Scientist: A leucine sits on a helix among acidic neighbours in our target, the nucleoid-associated protein CT_335 from Chlamydiaceae. The binder facing it is a nanobody, numbered sequentially along its chain.

The target sequence is MGSGYAKKKKEAKLMERQFMEMEASLEQKRFSGEAGNGLVSVTINGKCDLVDVRIKPDCLDPEDPEVVADLFRAAFKAAKAALDSEMSAMQMGMPF

The starting nanobody is EVQLVESGGGLVQPGGSLRLSCAASGRTDGIRLNGWFRQAPGKGRELVASITARTRRTYYPDSVEGRFTISRDNAKRMVYLQMNSLRAEDTAVYYCAAFVRLSSYDSEDYWGQGTQVTVSS

Here is the predicted structure of the unmutated complex.
């Protein structure tokens, strides 16, 4: 059982390293979505953190703030769809 | 679902005027914003006018401000772009666009097929 214990400990350390590398990789990934042909643009990372929002003044109406809110929601939904699509592809390509 | 059809493009001399029309059909009650965009050869698509559906607040970039006017006619389901004092650099394909709220959670952009405007002597 000594060689089995050492082998399991080595495998656990490899898994931990691979998880930390995957997490760092997710933080570096970028997924963008737009609405209104770029009037609002949203960028998230692989952990779904918001890393950038761009809003053109072309859509700003102080008497109707729902316009820019709707644009933001649509842009975020598009960015999230891109993230979800890549995560699904990564899962299908991984051996288990 | 919304369909947009542009009309009124053509050939015009510098300094001339042209009025573009955009007919909207389908479920148009969700339109939140209308825009006119243009794309010249070798360039990206750029906004030239926008109007909010509820309050009709308009926006124009500096390149066309004072020359172009966007307007809506809700009864006719039409959006117009009046273009005055046209210049050669206004030559482009012009697109009508609408940002439409489909539900409390879902919104989408719709585009026409484009109409050519050519300003040439």
């Amino acid at each position: 059982m000594g060689s089995g214990y050492a082998k399991k400990k080595k495998e656990a350390k490899l898994m931990e390293r691979q998880f930390m590398e995957m997490e760092a990789s997710l933080e570096q990934k970028r997924f963008s979505g737009e609405a209104g042909n770029g009037l609002v643009s949203v960028t998230i990372n692989g952990k779904c953190d918001l890393v950038d929002v761009r809003i053109k003044p072309d859509c700003l109406d102080p008497e109707d703030p729902e316009v820019v809110a709707d644009l933001f929601r649509a842009a975020f939904k598009a960015a999230k769809a891109a993230l979800d699509s890549e995560m699904s592809a990564m899962q299908m390509g991984m051996p288990f | 679902e919304v369909q947009l059809v542009e009309s009124g493009g053509g050939l015009v001399q510098p300094g001339g005027s042209l009025r573009l029309s955009c007919a909207a059909s389908g479920r148009t009650d969700g339109i939140r914003l209308n825009g006119w965009f243009r794309q010249a050869p070798g360039k990206g698509r750029e906004l030239v006018a926008s109007i909010t559906a509820r309050t009709r607040r308009t926006y124009y970039p500096d390149s066309v401000e004072g020359r172009f006017t966007i307007s809506r006619d809700n009864a006719k389901r039409m959006v117009y772009l009046q273009m005055n004092s046209l210049r050669a650099e206004d030559t482009a394909v012009y697109y009508c666009a609408a940002f439409v709220r489909l539900s409390s959670y879902d919104s989408e952009d719709y585009w026409g097929q484009g109409t050519q405007v050519t300003v040439s002597s």

How do they meet?

Colleague: All structures and outcomes here are computed rather than measured, so real binding may differ. That leucine is the target's Leu71, which lies with Asp70 and Ala74 against Phe99 of the binder's CDR3 loop. CDR2 follows the target's acidic stretch from Asp58 to Asp64, while the binder's framework residues Phe37 and Trp111 rest on target Asn37.

Scientist: How does D109L fare against the starting design?

Colleague: It is predicted to fare about equally, so the start remains the running best. In CDR3, Asp109 hydrogen-bonds to the backbone of target Gly36. Leucine gives up that bond but lies against both Gly36 and Asn37, which may compensate. Binder Arg101 also loses its salt bridge to target Glu66.

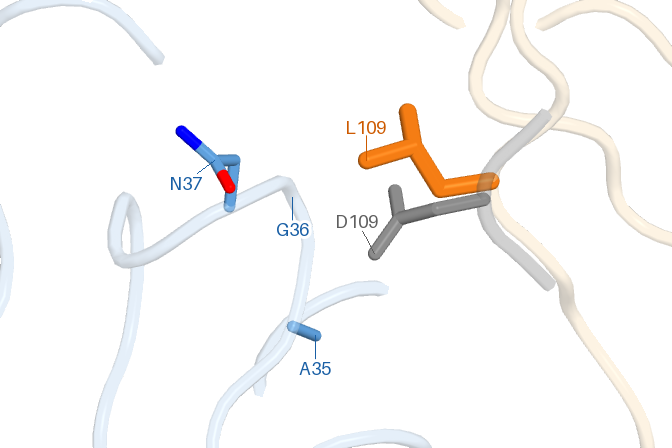
D109L beside target Ala35, Gly36 and Asn37, with the old side chain gray, the new one orange and target residues blue. Dashes in these pictures mark polar contacts in a single prediction; a bond that most other predictions lack is treated as absent in the text.

Scientist: Do R54K, F99D and Y105I make it bind better?

Colleague: No, predicted binding is far worse. In the running best, CDR2's Arg54 pairs with target Asp64, Phe99 covers the helix, and CDR3's Tyr105 grazes target Arg73 and Lys77. The variant has no reliable placement. A charge against target Leu71 is plausibly costly, but these mutations aren't separated.

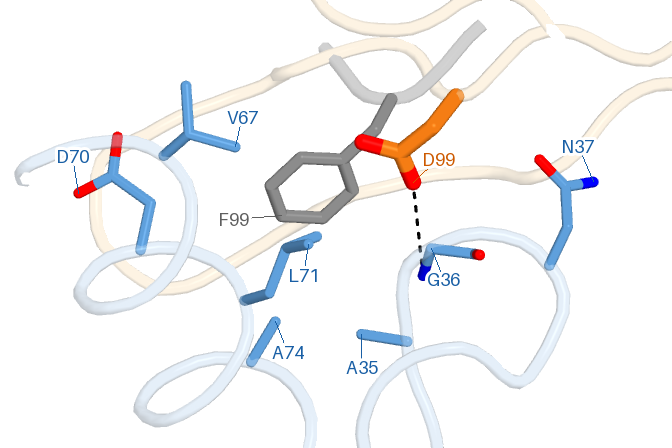
F99D near target Asp70, Leu71 and Ala74.

Scientist: What do Y59E, F99V and D109Q do to affinity?

Colleague: They reduce predicted affinity. In CDR2, Glu59 replaces a hydrogen bond to target Asp58 with a nearby like charge. The smaller Val99 no longer reaches target Ala74, while Gln109 keeps the bond to target Gly36. Binder Ser50 and Thr52 lose hydrogen bonds too, and some new packing apparently doesn't make up the difference.

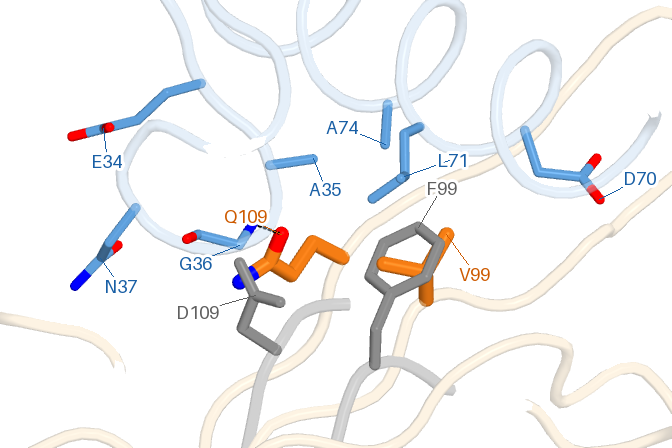
F99V and D109Q with target Ala35, Gly36, Asp70, Leu71 and Ala74.

Scientist: How would R57K, R101G and Y105F change the interaction?

Colleague: They would be expected to weaken it. Arg57 in CDR2 bonds to the backbone of target Leu60, and Arg101 in CDR3 forms salt bridges with target Glu66 and Asp70, whereas Tyr105 is peripheral. Removing a positive charge beside those acids could hurt, though the new arrangement is too uncertain to tell.

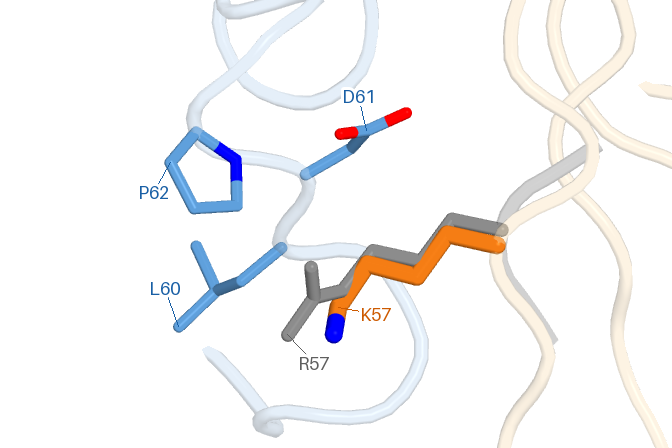
R57K beside target Leu60, Asp61 and Pro62.

Scientist: Can I order R32Y with S107D without worrying about losing binding?

Colleague: No, binding is predicted to drop sharply. Arg32 in CDR1 pairs with target Asp64, Glu66 and Asp70, while Ser107 in CDR3 only brushes target Asp70 and Ala74. Together the mutations make the binder more negative opposite an acidic surface, but without a dependable structure the cause stays open.

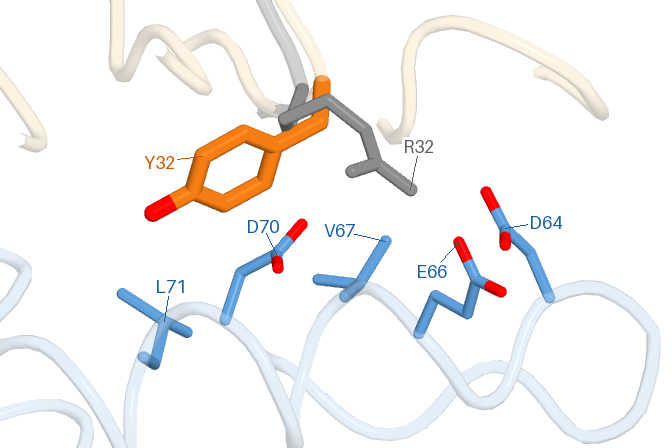
R32Y near target Asp64, Glu66, Val67 and Asp70.

Scientist: Predict the consequence of F99Y for target engagement.

Colleague: Much weaker engagement is expected, with no trustworthy bound arrangement. The mutation only adds a hydroxyl to the ring lying on target Asp70, Leu71 and Ala74. I infer that this spot lacks either room for the hydroxyl or a hydrogen-bond partner to offset burying it.

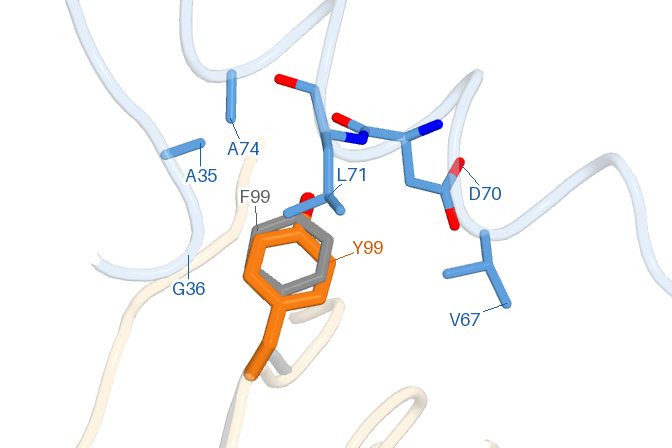
F99Y with target Val67, Asp70, Leu71 and Ala74.

Scientist: How does Y59N compare with the running best?

Colleague: It fares better in the prediction and becomes the running best. Tyr59 leans on target Pro57 and Asp58 and hydrogen-bonds to the latter. Asparagine lets go of Pro57 and bonds to the backbone of Asp58, so a short, neutral amide may fit this edge better. Binder Arg101 meanwhile loses its bridge to target Glu66 and settles against Asp70.

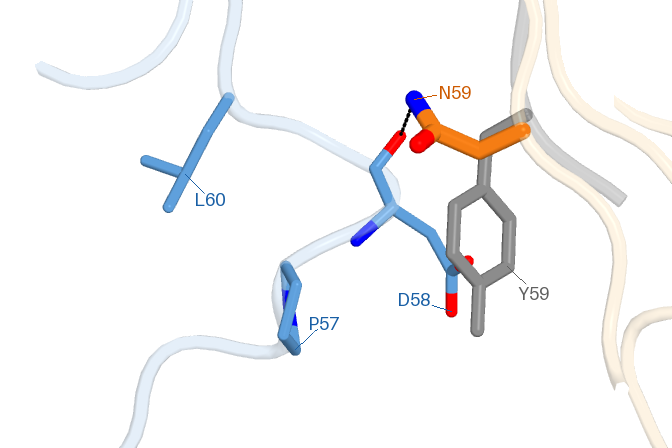
Y59N beside target Pro57, Asp58 and Leu60.

Scientist: Does adding S50N, S104R and Y105T improve binding?

Colleague: Yes, modelled binding goes up, and all three are carried forward. Their own contacts don't explain why: position 50 in CDR2 still bonds to the backbone of target Asp58, while in CDR3 position 104 still skims target Arg73 and position 105 keeps a backbone hydrogen bond to target Lys77. Elsewhere, binder Arg101 regains its bridge to target Glu66, and some packing is lost.

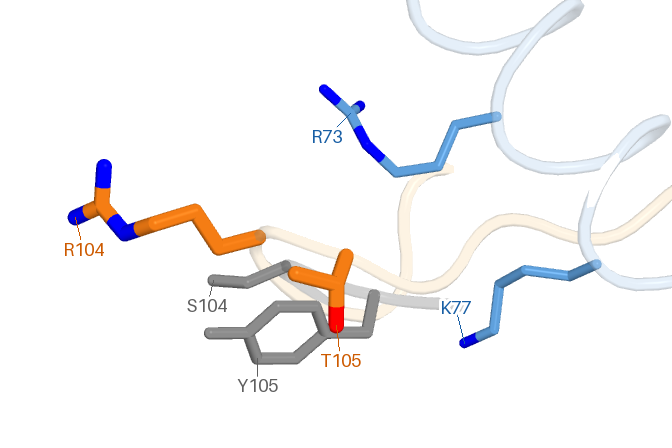
Y105T and S104R near target Arg73 and Lys77.

Scientist: What happens to affinity with R101Y and S107V?

Colleague: Computed affinity falls steeply. Tyrosine cannot replace the salt bridge from binder Arg101 to target Glu66, and valine puts a branched, nonpolar group where Ser107 just reaches the target helix. Either could matter, since the variant can't be placed with confidence.

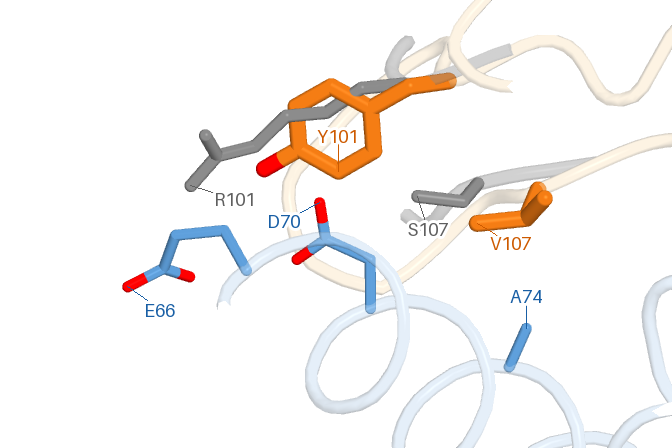
R101Y and S107V with target Glu66, Asp70 and Ala74.

Scientist: How would R54E alter the interaction?

Colleague: It would weaken it, according to the prediction. Binder Arg54 has a salt bridge with target Asp64 and a hydrogen bond to the backbone of Glu63. Glutamate still touches Asp64 but makes neither bond, which suggests that this acidic loop favors a positive hydrogen-bond donor here.

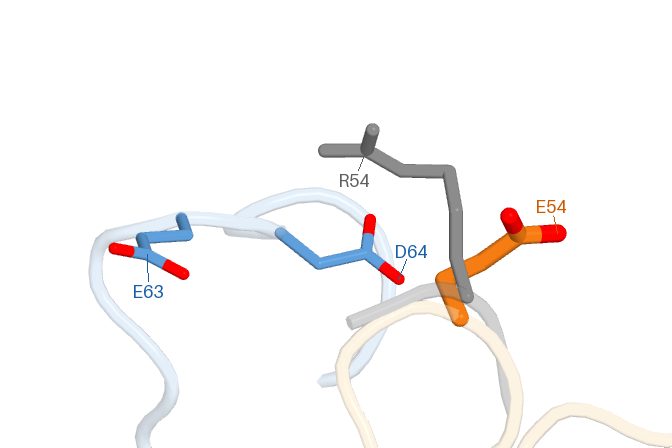
R54E beside target Glu63 and Asp64.

Scientist: Could I order R32E with T52N and expect to keep binding?

Colleague: Yes, binding is predicted to improve, and this design becomes the running best. By this stage binder Arg32 only grazes target Val67 and Asp70, and glutamate rests against both despite sharing Asp70's charge. In CDR2, Asn52 keeps threonine's hydrogen bond to target Asp61 and also bonds to Asp64. Binder Leu33 gains contact with target Val67. The added bonding and packing may outweigh the repulsion, but neither mutation can take the credit alone.

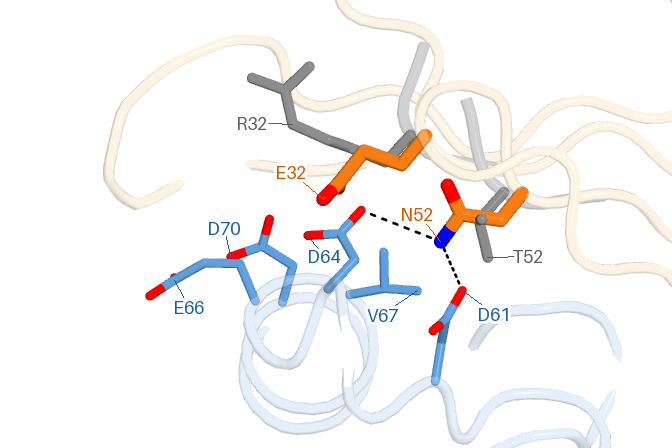
R32E and T52N with target Asp61, Asp64, Val67 and Asp70.

Scientist: What do you predict for engagement with T55H and T105E?

Colleague: Weaker engagement is predicted. Thr55 in CDR2 hydrogen-bonds to target Asp61, whereas histidine shifts to the backbone of Glu63 and touches Asp64. Glu105 makes a backbone hydrogen bond to target Lys77, but no salt bridge. Binder Glu32 also leaves target Val67 and sits near the like-charged Glu66, so the cost may be spread around.

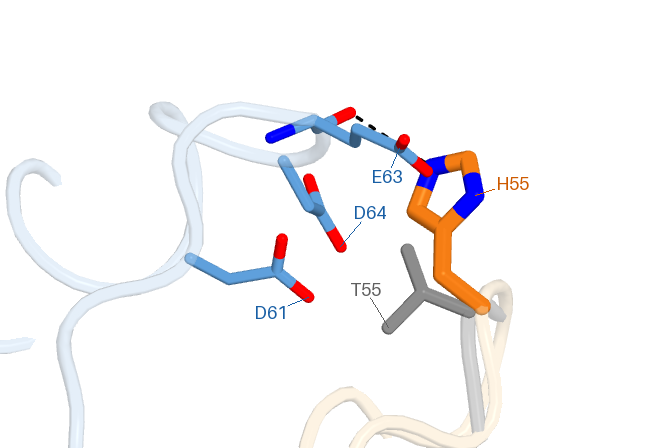
T55H beside target Asp61, Glu63 and Asp64.

Scientist: How does a design with L33I, N50R and F99M fare against the running best?

Colleague: It is predicted to fare far worse. Ile33 in CDR1 keeps leucine's contact with target Val67. Arg50 lies against target Leu39 and Asp58 but loses asparagine's backbone bond, and binder Arg57 and Asn59 lose theirs too. Met99 touches target Gly36 and Leu71 while giving up Asp70 and Ala74. Both CDR2's bonding and the cover over the helix seem to suffer.

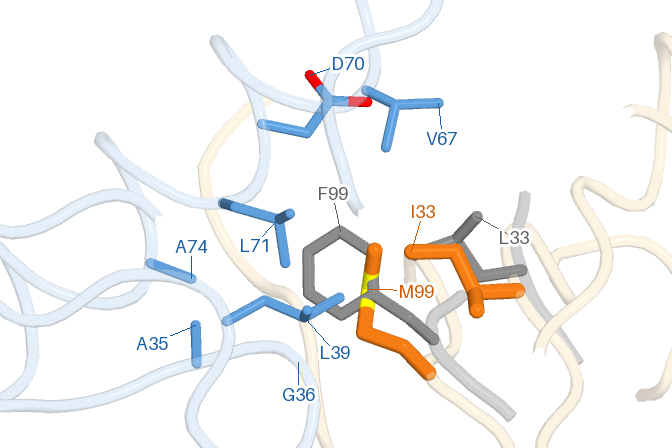
F99M and L33I with target Gly36, Val67, Asp70, Leu71 and Ala74.

Scientist: Do L33Y and D109F make the nanobody bind better?

Colleague: No, it is expected to bind far worse. Large rings replace Leu33, which sits on target Val67, and Asp109, which bonds to target Gly36. No clear bound structure emerges. Since D109L gives up that bond at little cost, crowding by either ring seems likelier than the missing bond.

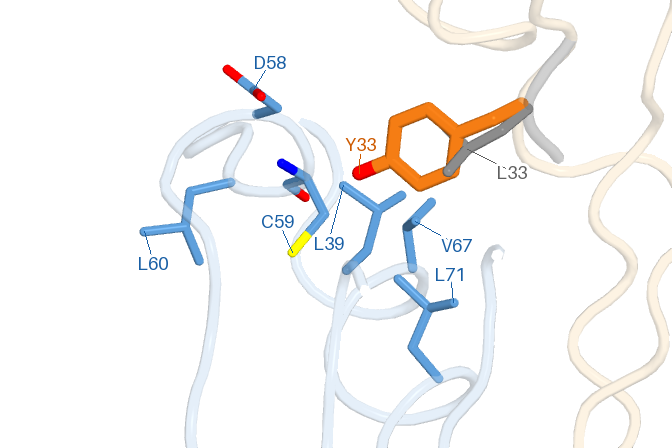
L33Y laid onto the earlier design's pose, near target Leu39, Leu60, Val67 and Leu71.

Scientist: Can I order S107R without risking binding?

Colleague: No, predicted binding drops. Where serine hardly reaches the helix, Arg107 forms a salt bridge with target Asp70. However, it also approaches the target's positive Arg73, while binder Arg101 loses its own bridge to Asp70 and binder Glu32 comes off target Val67. The new pairing may simply displace an existing one while adding repulsion.

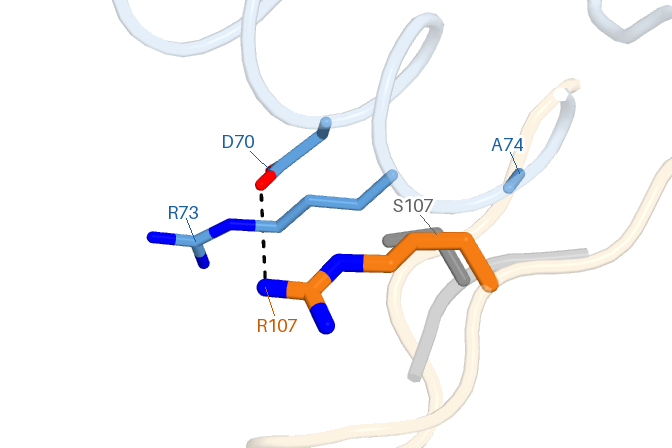
S107R beside target Asp70, Arg73 and Ala74.

Scientist: What does F99M alone do to affinity?

Colleague: It greatly reduces modelled affinity. Methionine keeps target Leu71 but loses Asp70 and Ala74, and binder Glu32 again parts from target Val67. Being hydrophobic is apparently not enough, as a flexible chain covers less of this helix than a flat ring. This mutation could also account for much of the loss when combined with L33I and N50R.

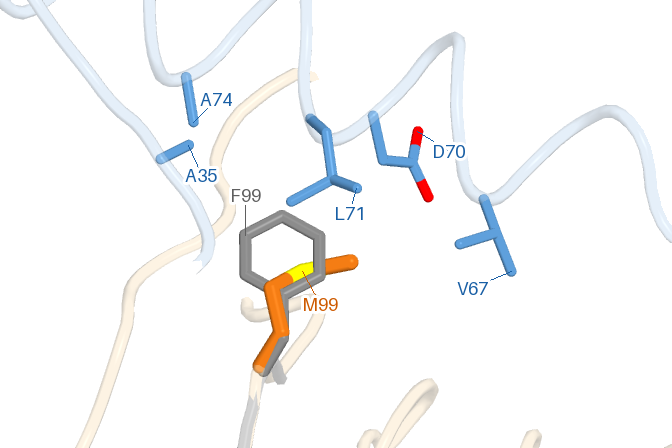
F99M near target Val67, Asp70, Leu71 and Ala74.

Scientist: How would F99D with S107D change the interaction?

Colleague: They would be expected to weaken it severely. The ring on target Leu71 disappears, and both binder positions bring negative charge toward target Asp70. Lost packing and repulsion are reasonable suspects, though the variant's placement is too doubtful to show new contacts.

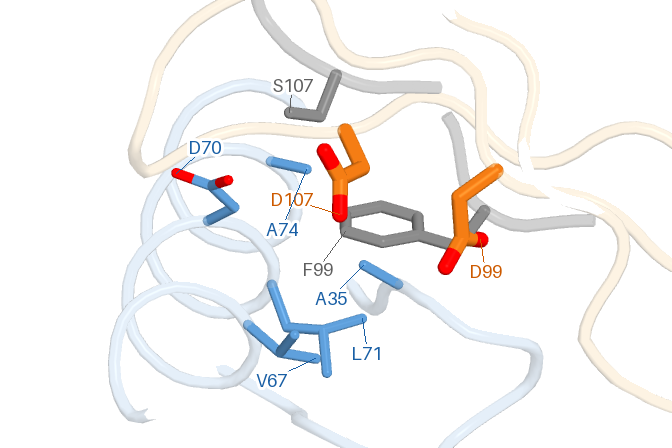
F99D and S107D laid onto the earlier design's pose, near target Asp70, Leu71 and Ala74.

Scientist: Which design comes out best overall?

Colleague: The one carrying R32E, S50N, T52N, Y59N, S104R and Y105T. It is predicted to bind far better than the start, and its interface is modelled with confidence.

Its sequence is EVQLVESGGGLVQPGGSLRLSCAASGRTDGIELNGWFRQAPGKGRELVANINARTRRTNYPDSVEGRFTISRDNAKRMVYLQMNSLRAEDTAVYYCAAFVRLSRTDSEDYWGQGTQVTVSS

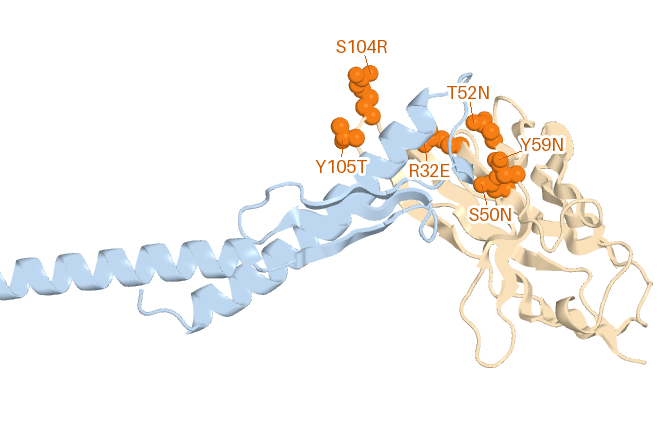
The whole final complex, with the target pale blue, the binder pale orange and side chains that differ from the start as orange spheres.

Scientist: So what does this target want from a binder?

Colleague: The predictions favor phenylalanine at binder position 99, spanning target Asp70, Leu71 and Ala74. Around it, the best design has Leu33 on target Val67, Arg101 paired with target Asp70, and Asp106 paired with target Lys77.

Along the target's acidic stretch, they favor compact, neutral hydrogen-bonding side chains in CDR2: Asn50 and Asn59 at the backbone of target Asp58, and Asn52 and Thr55 at target Asp61. Of these, only Asn59 has its benefit isolated. Arg54 supplies a positive partner for target Asp64.

They disfavor replacing Phe99, even with tyrosine or methionine, reversing the charge at 54, or placing arginine at 107. Designs that remove Arg101, put aspartate at 107 or add rings at 33 and 109 also fall behind, though only combinations speak to those. Even on this acidic site, positive charge appears useful only where it has a suitable partner and leaves existing contacts intact.